# A nanobody against a Shewanella DUF2726 protein

The target is a DUF2726 domain-containing protein from Shewanella, and the sequence used here may represent a single domain of it. The site combines a helical face with an adjoining beta strand and nearby loops.

Target sequence: MGVNIKLNPEKIANKPVGFFNKLNSIAKGKYNILYGTTMDNIVDIDKTDKPEDAHKHLQHCHLDYVVVDDNSAVKLVITDPQHNTPENNEFIDHSLAEVGIKVIHLAKNQQCDESLIRNSLAA

Starting nanobody: EVQLVESGGGLVQAGGFLRLSCELRGSISGITINAWFRQAPGKEREFVAGMGSDPYYAEFVKGRFTISRDNAKSTVYLQMSSLKPEDTAIYFCARIEFTQFGGGLLITFYWGRGTQVTVSS

This is the structural model for those sequences.
């Protein structure tokens, strides 16, 4: 039952060269990346009276890049503030800080600050 | 377990040629891109060439390098010509795997150990 879905590597592989350079600058030859996910996929809801509402809120908190190590531990989160409401950006920043995860915001031109990324991963 | 094994590096005079090979060992499933990166001393690793449907190259290549793939041998090649001293670097084969995760993509990088290319003047 249902639709068989298969990833098409050629649609991914035709991304411009700048995309691959950005991935490498984020991964630093050491990390893996979750690209284009939401908070519900990296955090669990700790006890709440409204678990359905909390989970739904997490699904609307967009994370552009999540840097993970070989043990799948989250090392850094990178967001484009334009991909969330101001309220969700504040929630993301605050919530991830509570669990010890640093958030870097992309500049308006979507450039990654390589120095800032390096310093954040060294900590 | 996935292993990428590079070979073909070495010392060559400016204007010379080298063919780098990257053999994929082990089983890997999923959607992948084969690529070459390089890292000169004191610099960040930088993209050189990738192979999707078509090959694509960093601007500094300027037609001097050709990436190709032999699926029967599970091997990716980088044919390097008109080599310059500034091409001196460790060349890394990479396999970039994309799998679906949580509405987005998990991008996993598999790296070889690298092969040294040294171009003397």
């Amino acid at each position: 039952m249902g639709v068989n879905i298969k990833l098409n590597p050629e649609k991914i592989a035709n991304k411009p060269v700048g995309f691959f350079n950005k991935l490498n600058s984020i991964a630093k030859g050491k990390y893996n990346i979750l690209y284009g996910t939401t908070m519900d996929n990296i955090v669990d809801i700790d006890k709440t009276d409204k678990p359905e509402d909390a989970h739904k809120h997490l699904q609307h908190c967009h994370l552009d890049y999540v840097v993970v190590d070989d043990n799948s531990a989250v090392k850094l989160v990178i967001t484009d503030p334009q991909h969330n409401t101001p309220e969700n950006n504040e929630f993301i920043d605050h919530s991830l800080a509570e669990v010890g995860i640093k958030v870097i915001h992309l500049a308006k031109n979507q450039q990654c600050d390589e120095s800032l990324i390096r310093n954040s991963l060294a900590a | 377990e996935v292993q990428l094994v590079e070979s073909g590096g070495g010392l060559v005079q400016a204007g010379g040629f080298l063919r780098l090979s990257c053999e994929l060992r082990g089983s890997i499933s999923g959607i992948t891109i084969n690529a070459w990166f390089r890292q000169a001393p004191g610099k960040e690793r930088e993209f050189v060439a990738g192979m999707g449907s078509d090959p694509y190259y960093a601007e500094f290549v300027k037609g001097r390098f050709t990436i190709s793939r032999d699926n029967a041998k599970s091997t990716v090649y980088l044919q390097m010509s008109s080599l310059k001293p500034e091409d001196t670097a460790i060349y890394f084969c990479a396999r970039i795997e994309f799998t679906q995760f949580g509405g987005g993509l998990l991008i996993t990088f598999y790296w070889g150990r690298g092969t040294q290319v040294t171009v003397s003047s």

Nothing here is measured: the structures are computed, and every effect on binding is a judgement drawn from how a prediction model rates the interface.

Numbering is sequential along each chain, rather than following an antibody scheme. Residues belong to the nanobody unless marked as the target's. Each mutant is built on and compared with the baseline, the best design so far.

At the outset, the nanobody's CDR3 loop runs alongside the target's N32–T37 stretch, while I33, F47, Y56 and I96 gather around target F20 on the helical face.

## The CDR3 strand and its surroundings

I107A shortens a residue that rests against target L23 and Y35 and shares a backbone hydrogen bond with target I33. The mutant scores far below the baseline, and the model cannot place it reliably. Alanine can still form backbone bonds, so the likely loss is the hydrophobic bulk that supports them.

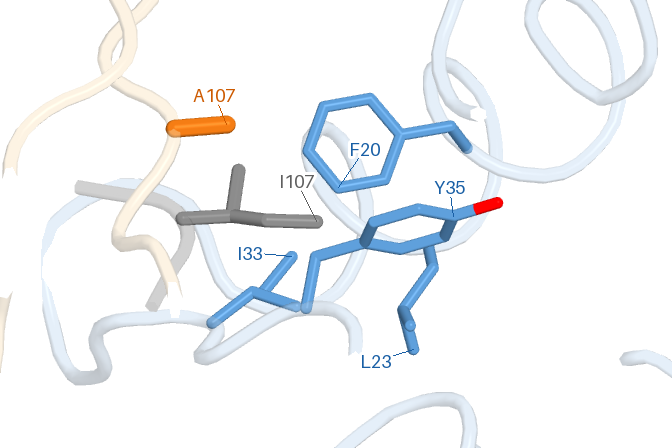
I107A near target F20, L23, I33 and Y35, with the old side chain gray, the new one orange and target residues blue. Here and below, any dashes link polar atoms that lie close in one sampled model; the discussion ignores those that don't recur across predictions.

T99I/I107V trims the same isoleucine by just one carbon and replaces a threonine that grazes target L7. Predicted affinity is far lower, with no dependable binding geometry. Valine may be too short to fill the space beside target L23 and Y35, although T99I could also be responsible.

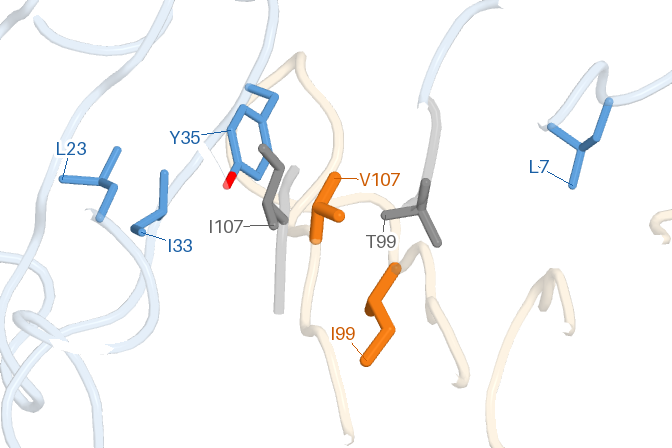
T99I/I107V with target L7, L23, I33 and Y35.

S53P/F109M alters two separate patches. S53 in CDR2 hydrogen-bonds to target E10, while F109 lies against target L23 and A27 and bonds through its backbone to target N32. The pair scores far below the baseline and yields no trustworthy complex. Proline removes a hydroxyl and constrains the backbone, and methionine gives up a flat, rigid ring. Either could matter.

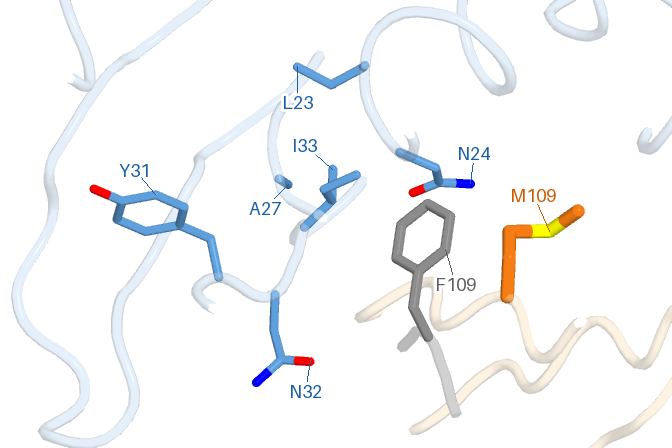
F109M beside target L23, N24, A27, Y31, N32 and I33.

## The CDR3 turn and the CDR2 rim

G102L/T108K adds a side chain to a glycine whose backbone bonds to target T37 and N41, and replaces a threonine touching target N32. This mutant scores above the baseline and takes its place.

L102 keeps those bonds and now covers target L34, while K108 still meets target N32. F109 gains contact with target N24 but loses its bond to target N32. L106 eases away from target L34, and W111 leaves target G29. Burying leucine against leucine is a plausible source of the gain, though the two edits are not separated.

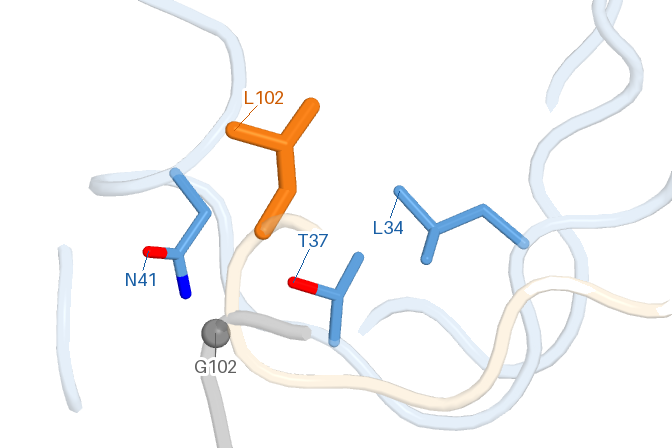
G102L among target L34, T37 and N41.

D54S/Q100R changes two residues with no consistent target contact. Predicted affinity is essentially unchanged, so the baseline stays. S54 only brushes target E10 and N14, and R100 brushes target L7, probably too lightly to contribute much.

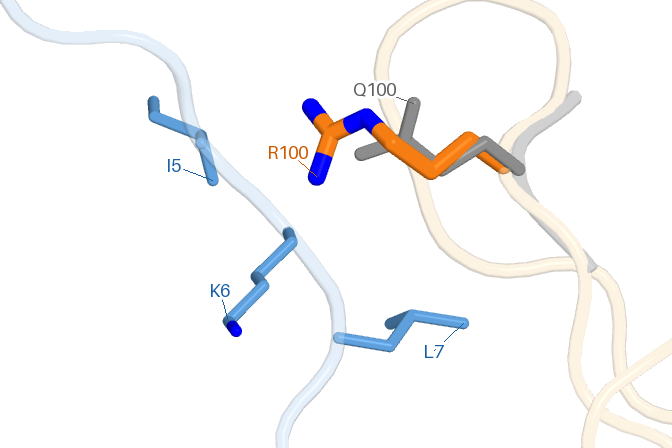
Q100R near target I5, K6 and L7.

L106I rearranges a side chain that lightly touches target N32, I33, L34 and V68. The mutant scores far below the baseline, with no reliable placement. Such light contacts do not explain the drop. Isoleucine branches closer to the backbone, which may disturb the shape of CDR3.

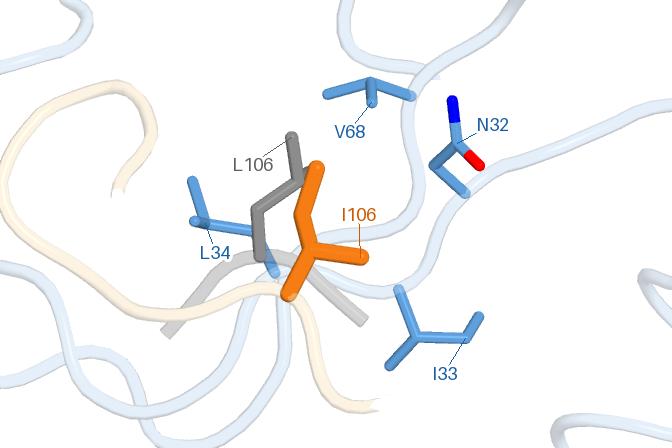
L106I with target N32, I33, L34 and V68.

G104S puts a small polar side chain on a glycine that skims target L34 through T37. Predicted affinity is much lower. S104 presses against target T37, while L102 loses its backbone bond to that residue and W111 loses contact with target N24. The turn probably needs glycine's small size or backbone freedom, so a new contact comes at the expense of existing ones.

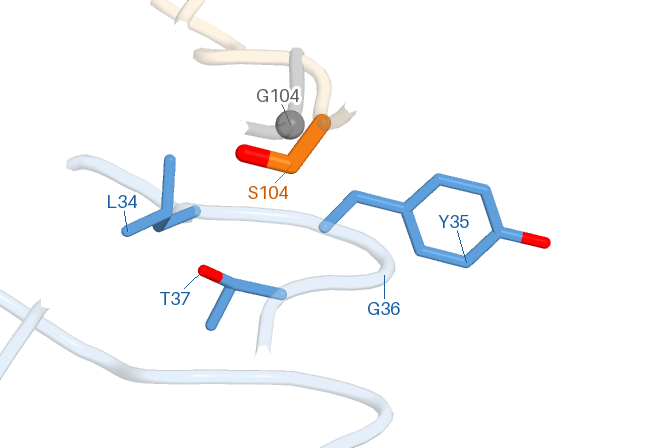
G104S against target L34, Y35, G36 and T37.

S53K/A58V enlarges two CDR2 residues that, in this baseline, just reach target E10 and V17, respectively. It scores level with the baseline and is not kept. K53 forms a salt bridge with target E10, and V58 meets target V17. Exposed charges interact well with water already, which may be why pairing them brings no net gain here.

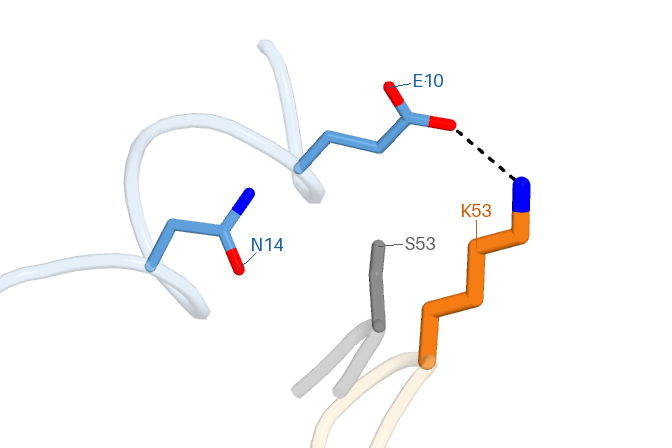
S53K near target E10 and N14.

## The helical face and the CDR3 loop

Y56K/G104A replaces a tyrosine now only grazing target A13, along with the glycine beside target L34–T37. The result scores far below the baseline, and its position on the target is uncertain. Given G104S, even a methyl group at 104 may be too much, so the lysine cannot be judged separately.

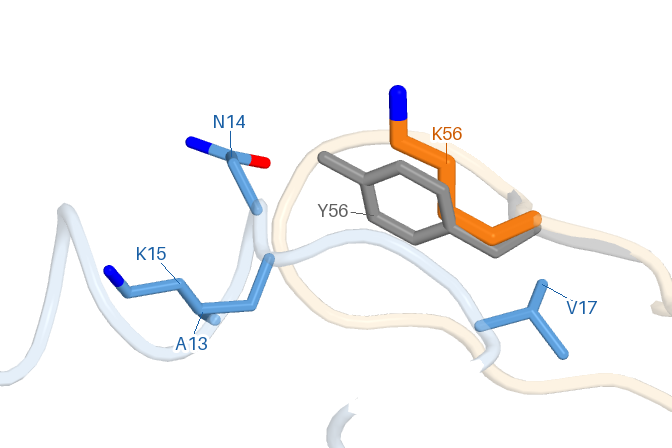
Y56K laid onto the baseline's pose, with target A13, N14, K15 and V17.

G103E/L106V adds a negative charge at a glycine lightly touching target G36, T37 and N41, and shortens the leucine near target L34 and V68. Predicted affinity falls a long way, and no convincing complex emerges. Valine branches early, as isoleucine does, so it may repeat the problem of L106I. Glutamate could also strain the turn.

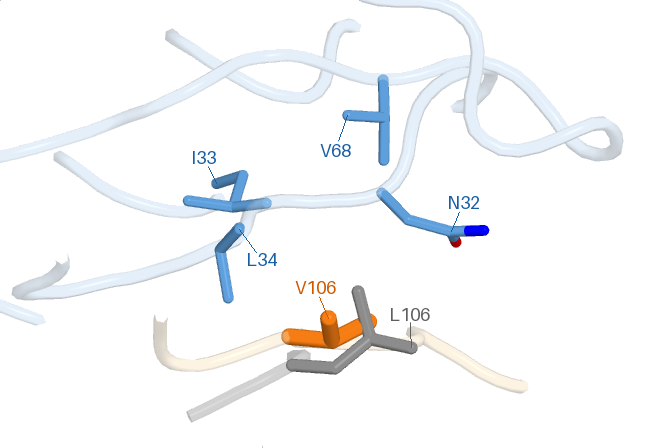
L106V laid onto the baseline's pose, with target N32, I33, L34 and V68.

I33L/F101P changes the CDR1 residue resting on target F20 and the CDR3 ring resting on target L34. This mutant scores far below the baseline and cannot be positioned with confidence. Proline removes the ring and restricts the loop, while leucine changes the shape offered to target F20. Their effects cannot be disentangled.

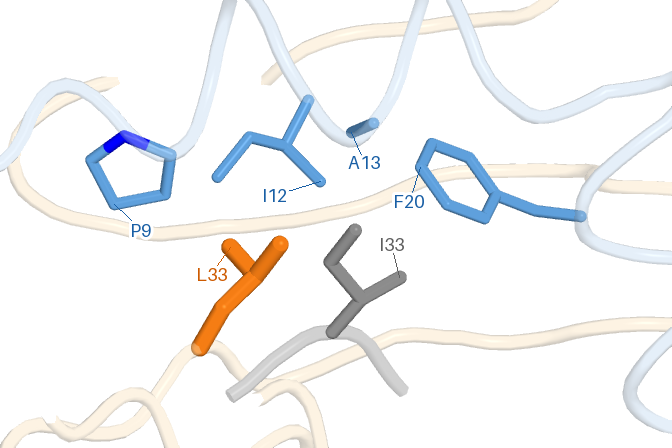
I33L beside target P9, I12, A13 and F20.

A58I/L102F enlarges both the alanine at the edge of target V17 and the leucine covering target L34. Predicted affinity is lower. I58 contacts target V17, and F102 keeps the backbone bonds to target T37 and N41. However, F102 lies against target N41 instead of target L34, which L106 now contacts. The ring may fit less well than leucine, though I58 could share the cost.

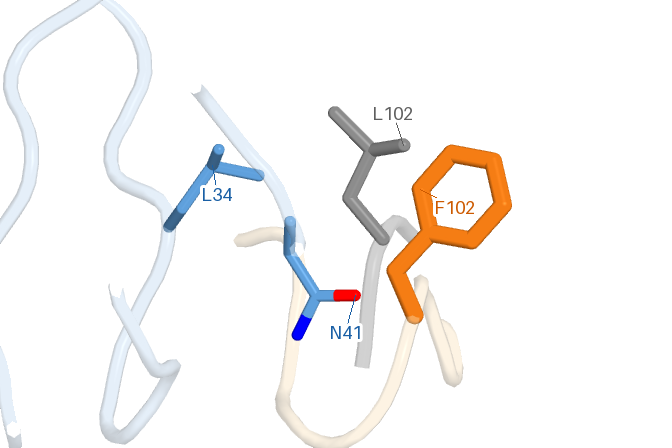
L102F with target L34 and N41.

L106A/F109N cuts back the leucine near target L34 and V68 and replaces the ring spanning target L23, N24 and A27. The mutant scores far below the baseline, without a credible arrangement of the two chains. Both edits remove hydrophobic surface, and asparagine is probably a poor partner for target L23 and A27.

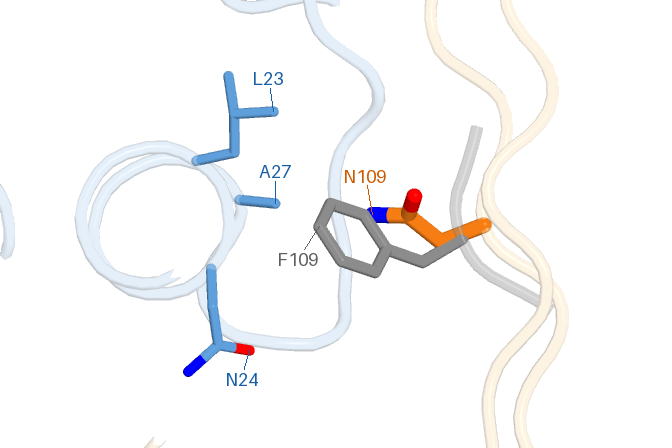
F109N laid onto the baseline's pose, with target L23, N24 and A27.

Y57H/G104L changes a tyrosine in slight contact with target V17 and adds bulk beside target L34–T37. Predicted affinity is far lower, and the model finds no dependable placement. As with serine and alanine, a side chain at 104 is the likely obstacle, leaving the histidine's effect unknown.

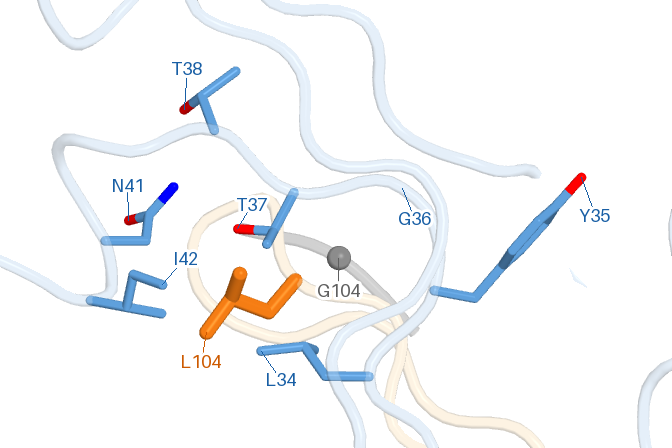
G104L laid onto the baseline's pose, with target L34 through T38, N41 and I42.

## Around target L7, P9 and I12

I31F/Y56F enlarges a CDR1 residue that has no stable contact in this baseline and removes the hydroxyl from the tyrosine grazing target A13. It scores above the baseline and is carried forward.

F31 reaches target L7 and P9, and F56 settles against target F20, although F101 loses contact with target L34. Both rings appear to cover nonpolar surface, with phenylalanine at 56 avoiding the cost of burying a hydroxyl. Neither edit can take the credit alone.

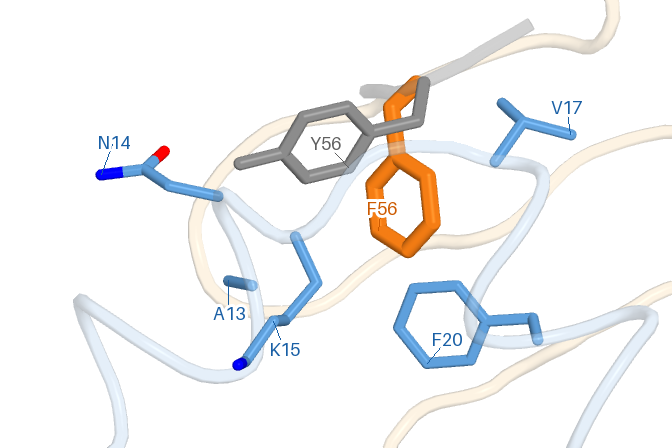
Y56F near target A13, N14, K15, V17 and F20.

F98I swaps the CDR3 ring lying against target I12 for a smaller, branched side chain. Predicted affinity is higher, and this mutant becomes the baseline.

I98 contacts both target P9 and I12. F31 gains target E10, F37 gains target F20, and Q100 hydrogen-bonds to the backbone of target L7, while L105 loses its packing against target Y35. The gain belongs to this single edit, which probably lets the surrounding residues fit more closely against the helices.

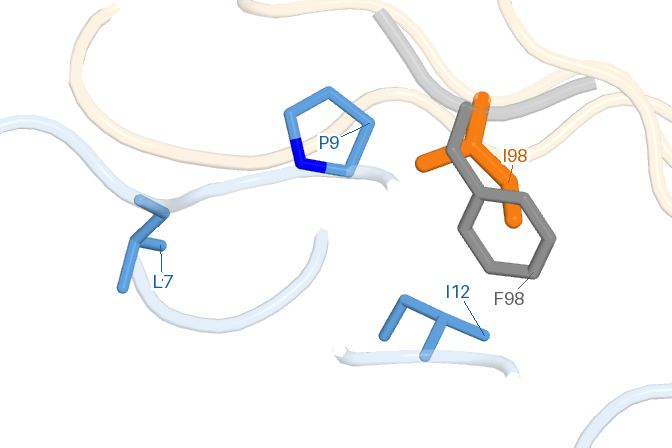
F98I with target L7, P9 and I12.

G103R/L105I replaces a glycine skimming target L7, G36, T37 and N41, and a leucine that contacts target L7, P9 and I12 and pairs with the backbone of target Y35. The mutant scores far below the baseline.

R103 makes a salt bridge with target D40 and touches target Q59. I105 keeps the backbone pairing and contacts target I12 and Y35, but gives up target L7 and P9. Q100 loses its hold on target L7 and P9, and L102 leaves target L34. The salt bridge apparently cannot repay these losses, whichever edit causes them.

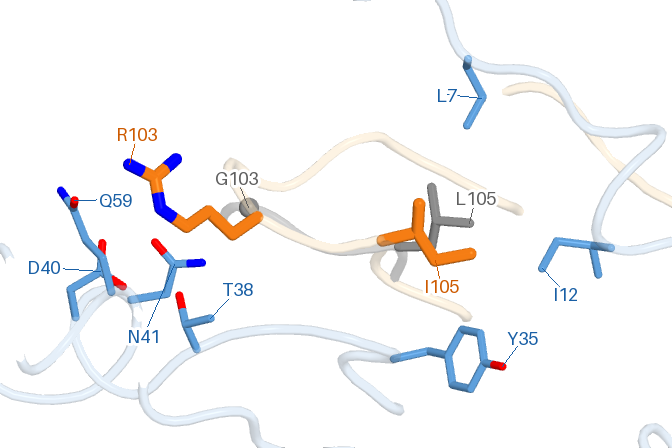
G103R/L105I among target L7, I12, Y35, T38, D40, N41 and Q59.

L102G/I107L restores glycine in place of the leucine on target L34 and reshapes the isoleucine against target L23 and Y35. Predicted affinity is lower.

L107 retains both contacts and the backbone bond to target I33. G102, however, loses target L34 and the bonds to target T37 and N41, which it now hardly reaches. R45 takes over contact with target N24 from F109 and W111, and F109 regains its bond to target N32. The local losses point to position 102, without clearing L107.

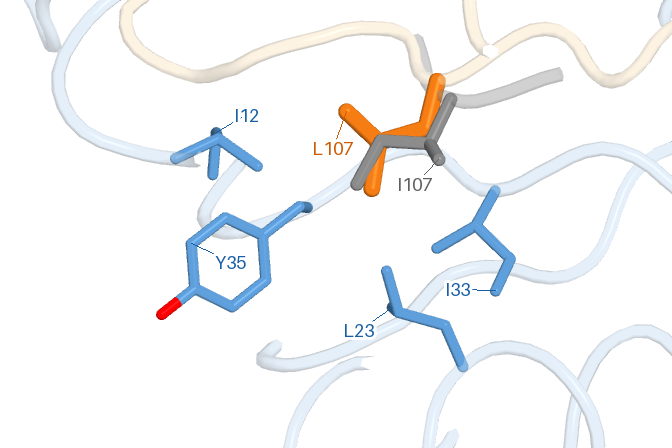
I107L beside target I12, L23, I33 and Y35.

## The assembled interface

The best design is the F98I mutant, carrying I31F/Y56F/F98I/G102L/T108K. It scores far above the starting nanobody, and its interface is predicted with confidence.

Final nanobody: EVQLVESGGGLVQAGGFLRLSCELRGSISGFTINAWFRQAPGKEREFVAGMGSDPFYAEFVKGRFTISRDNAKSTVYLQMSSLKPEDTAIYFCARIEITQFLGGLLIKFYWGRGTQVTVSS

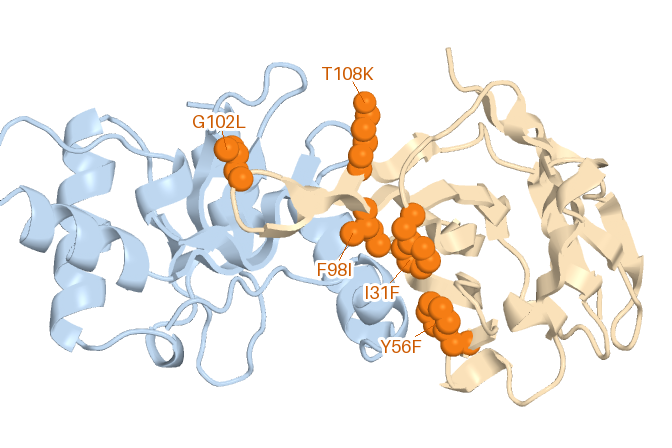
The whole final complex, with the target pale blue, the nanobody pale orange and side chains that differ from the start as orange spheres.

## What this target wants from a binder

The predictions favor a CDR3 that pairs with the target's backbone, through L105 to target Y35 and I107 to target I33, and supports that pairing with hydrophobic side chains. I107 supplies bulk against target L23 and Y35, and F109 lays a ring over target L23, N24 and A27. Leucine is preferred at 106, and at 102, where it covers target L34 while its backbone bonds to target T37 and N41.

On the helical face, the predictions favor nonpolar cover of the right shape. I33, F37, F47, F56 and I96 surround target F20, while F31, I98 and L105 cover the patch around target P9 and I12. At 98, isoleucine is favored over the larger phenylalanine.

The clearest things to avoid are a side chain at 104, shortening 107 and replacing L106, even with its isomer. Keeping G103 and F109 is also prudent, though the evidence comes only from paired edits. Neither mutant that adds a salt bridge, to target E10 or D40, raises predicted affinity. The predictions reward close hydrophobic fit that leaves the CDR3 backbone bonds in place.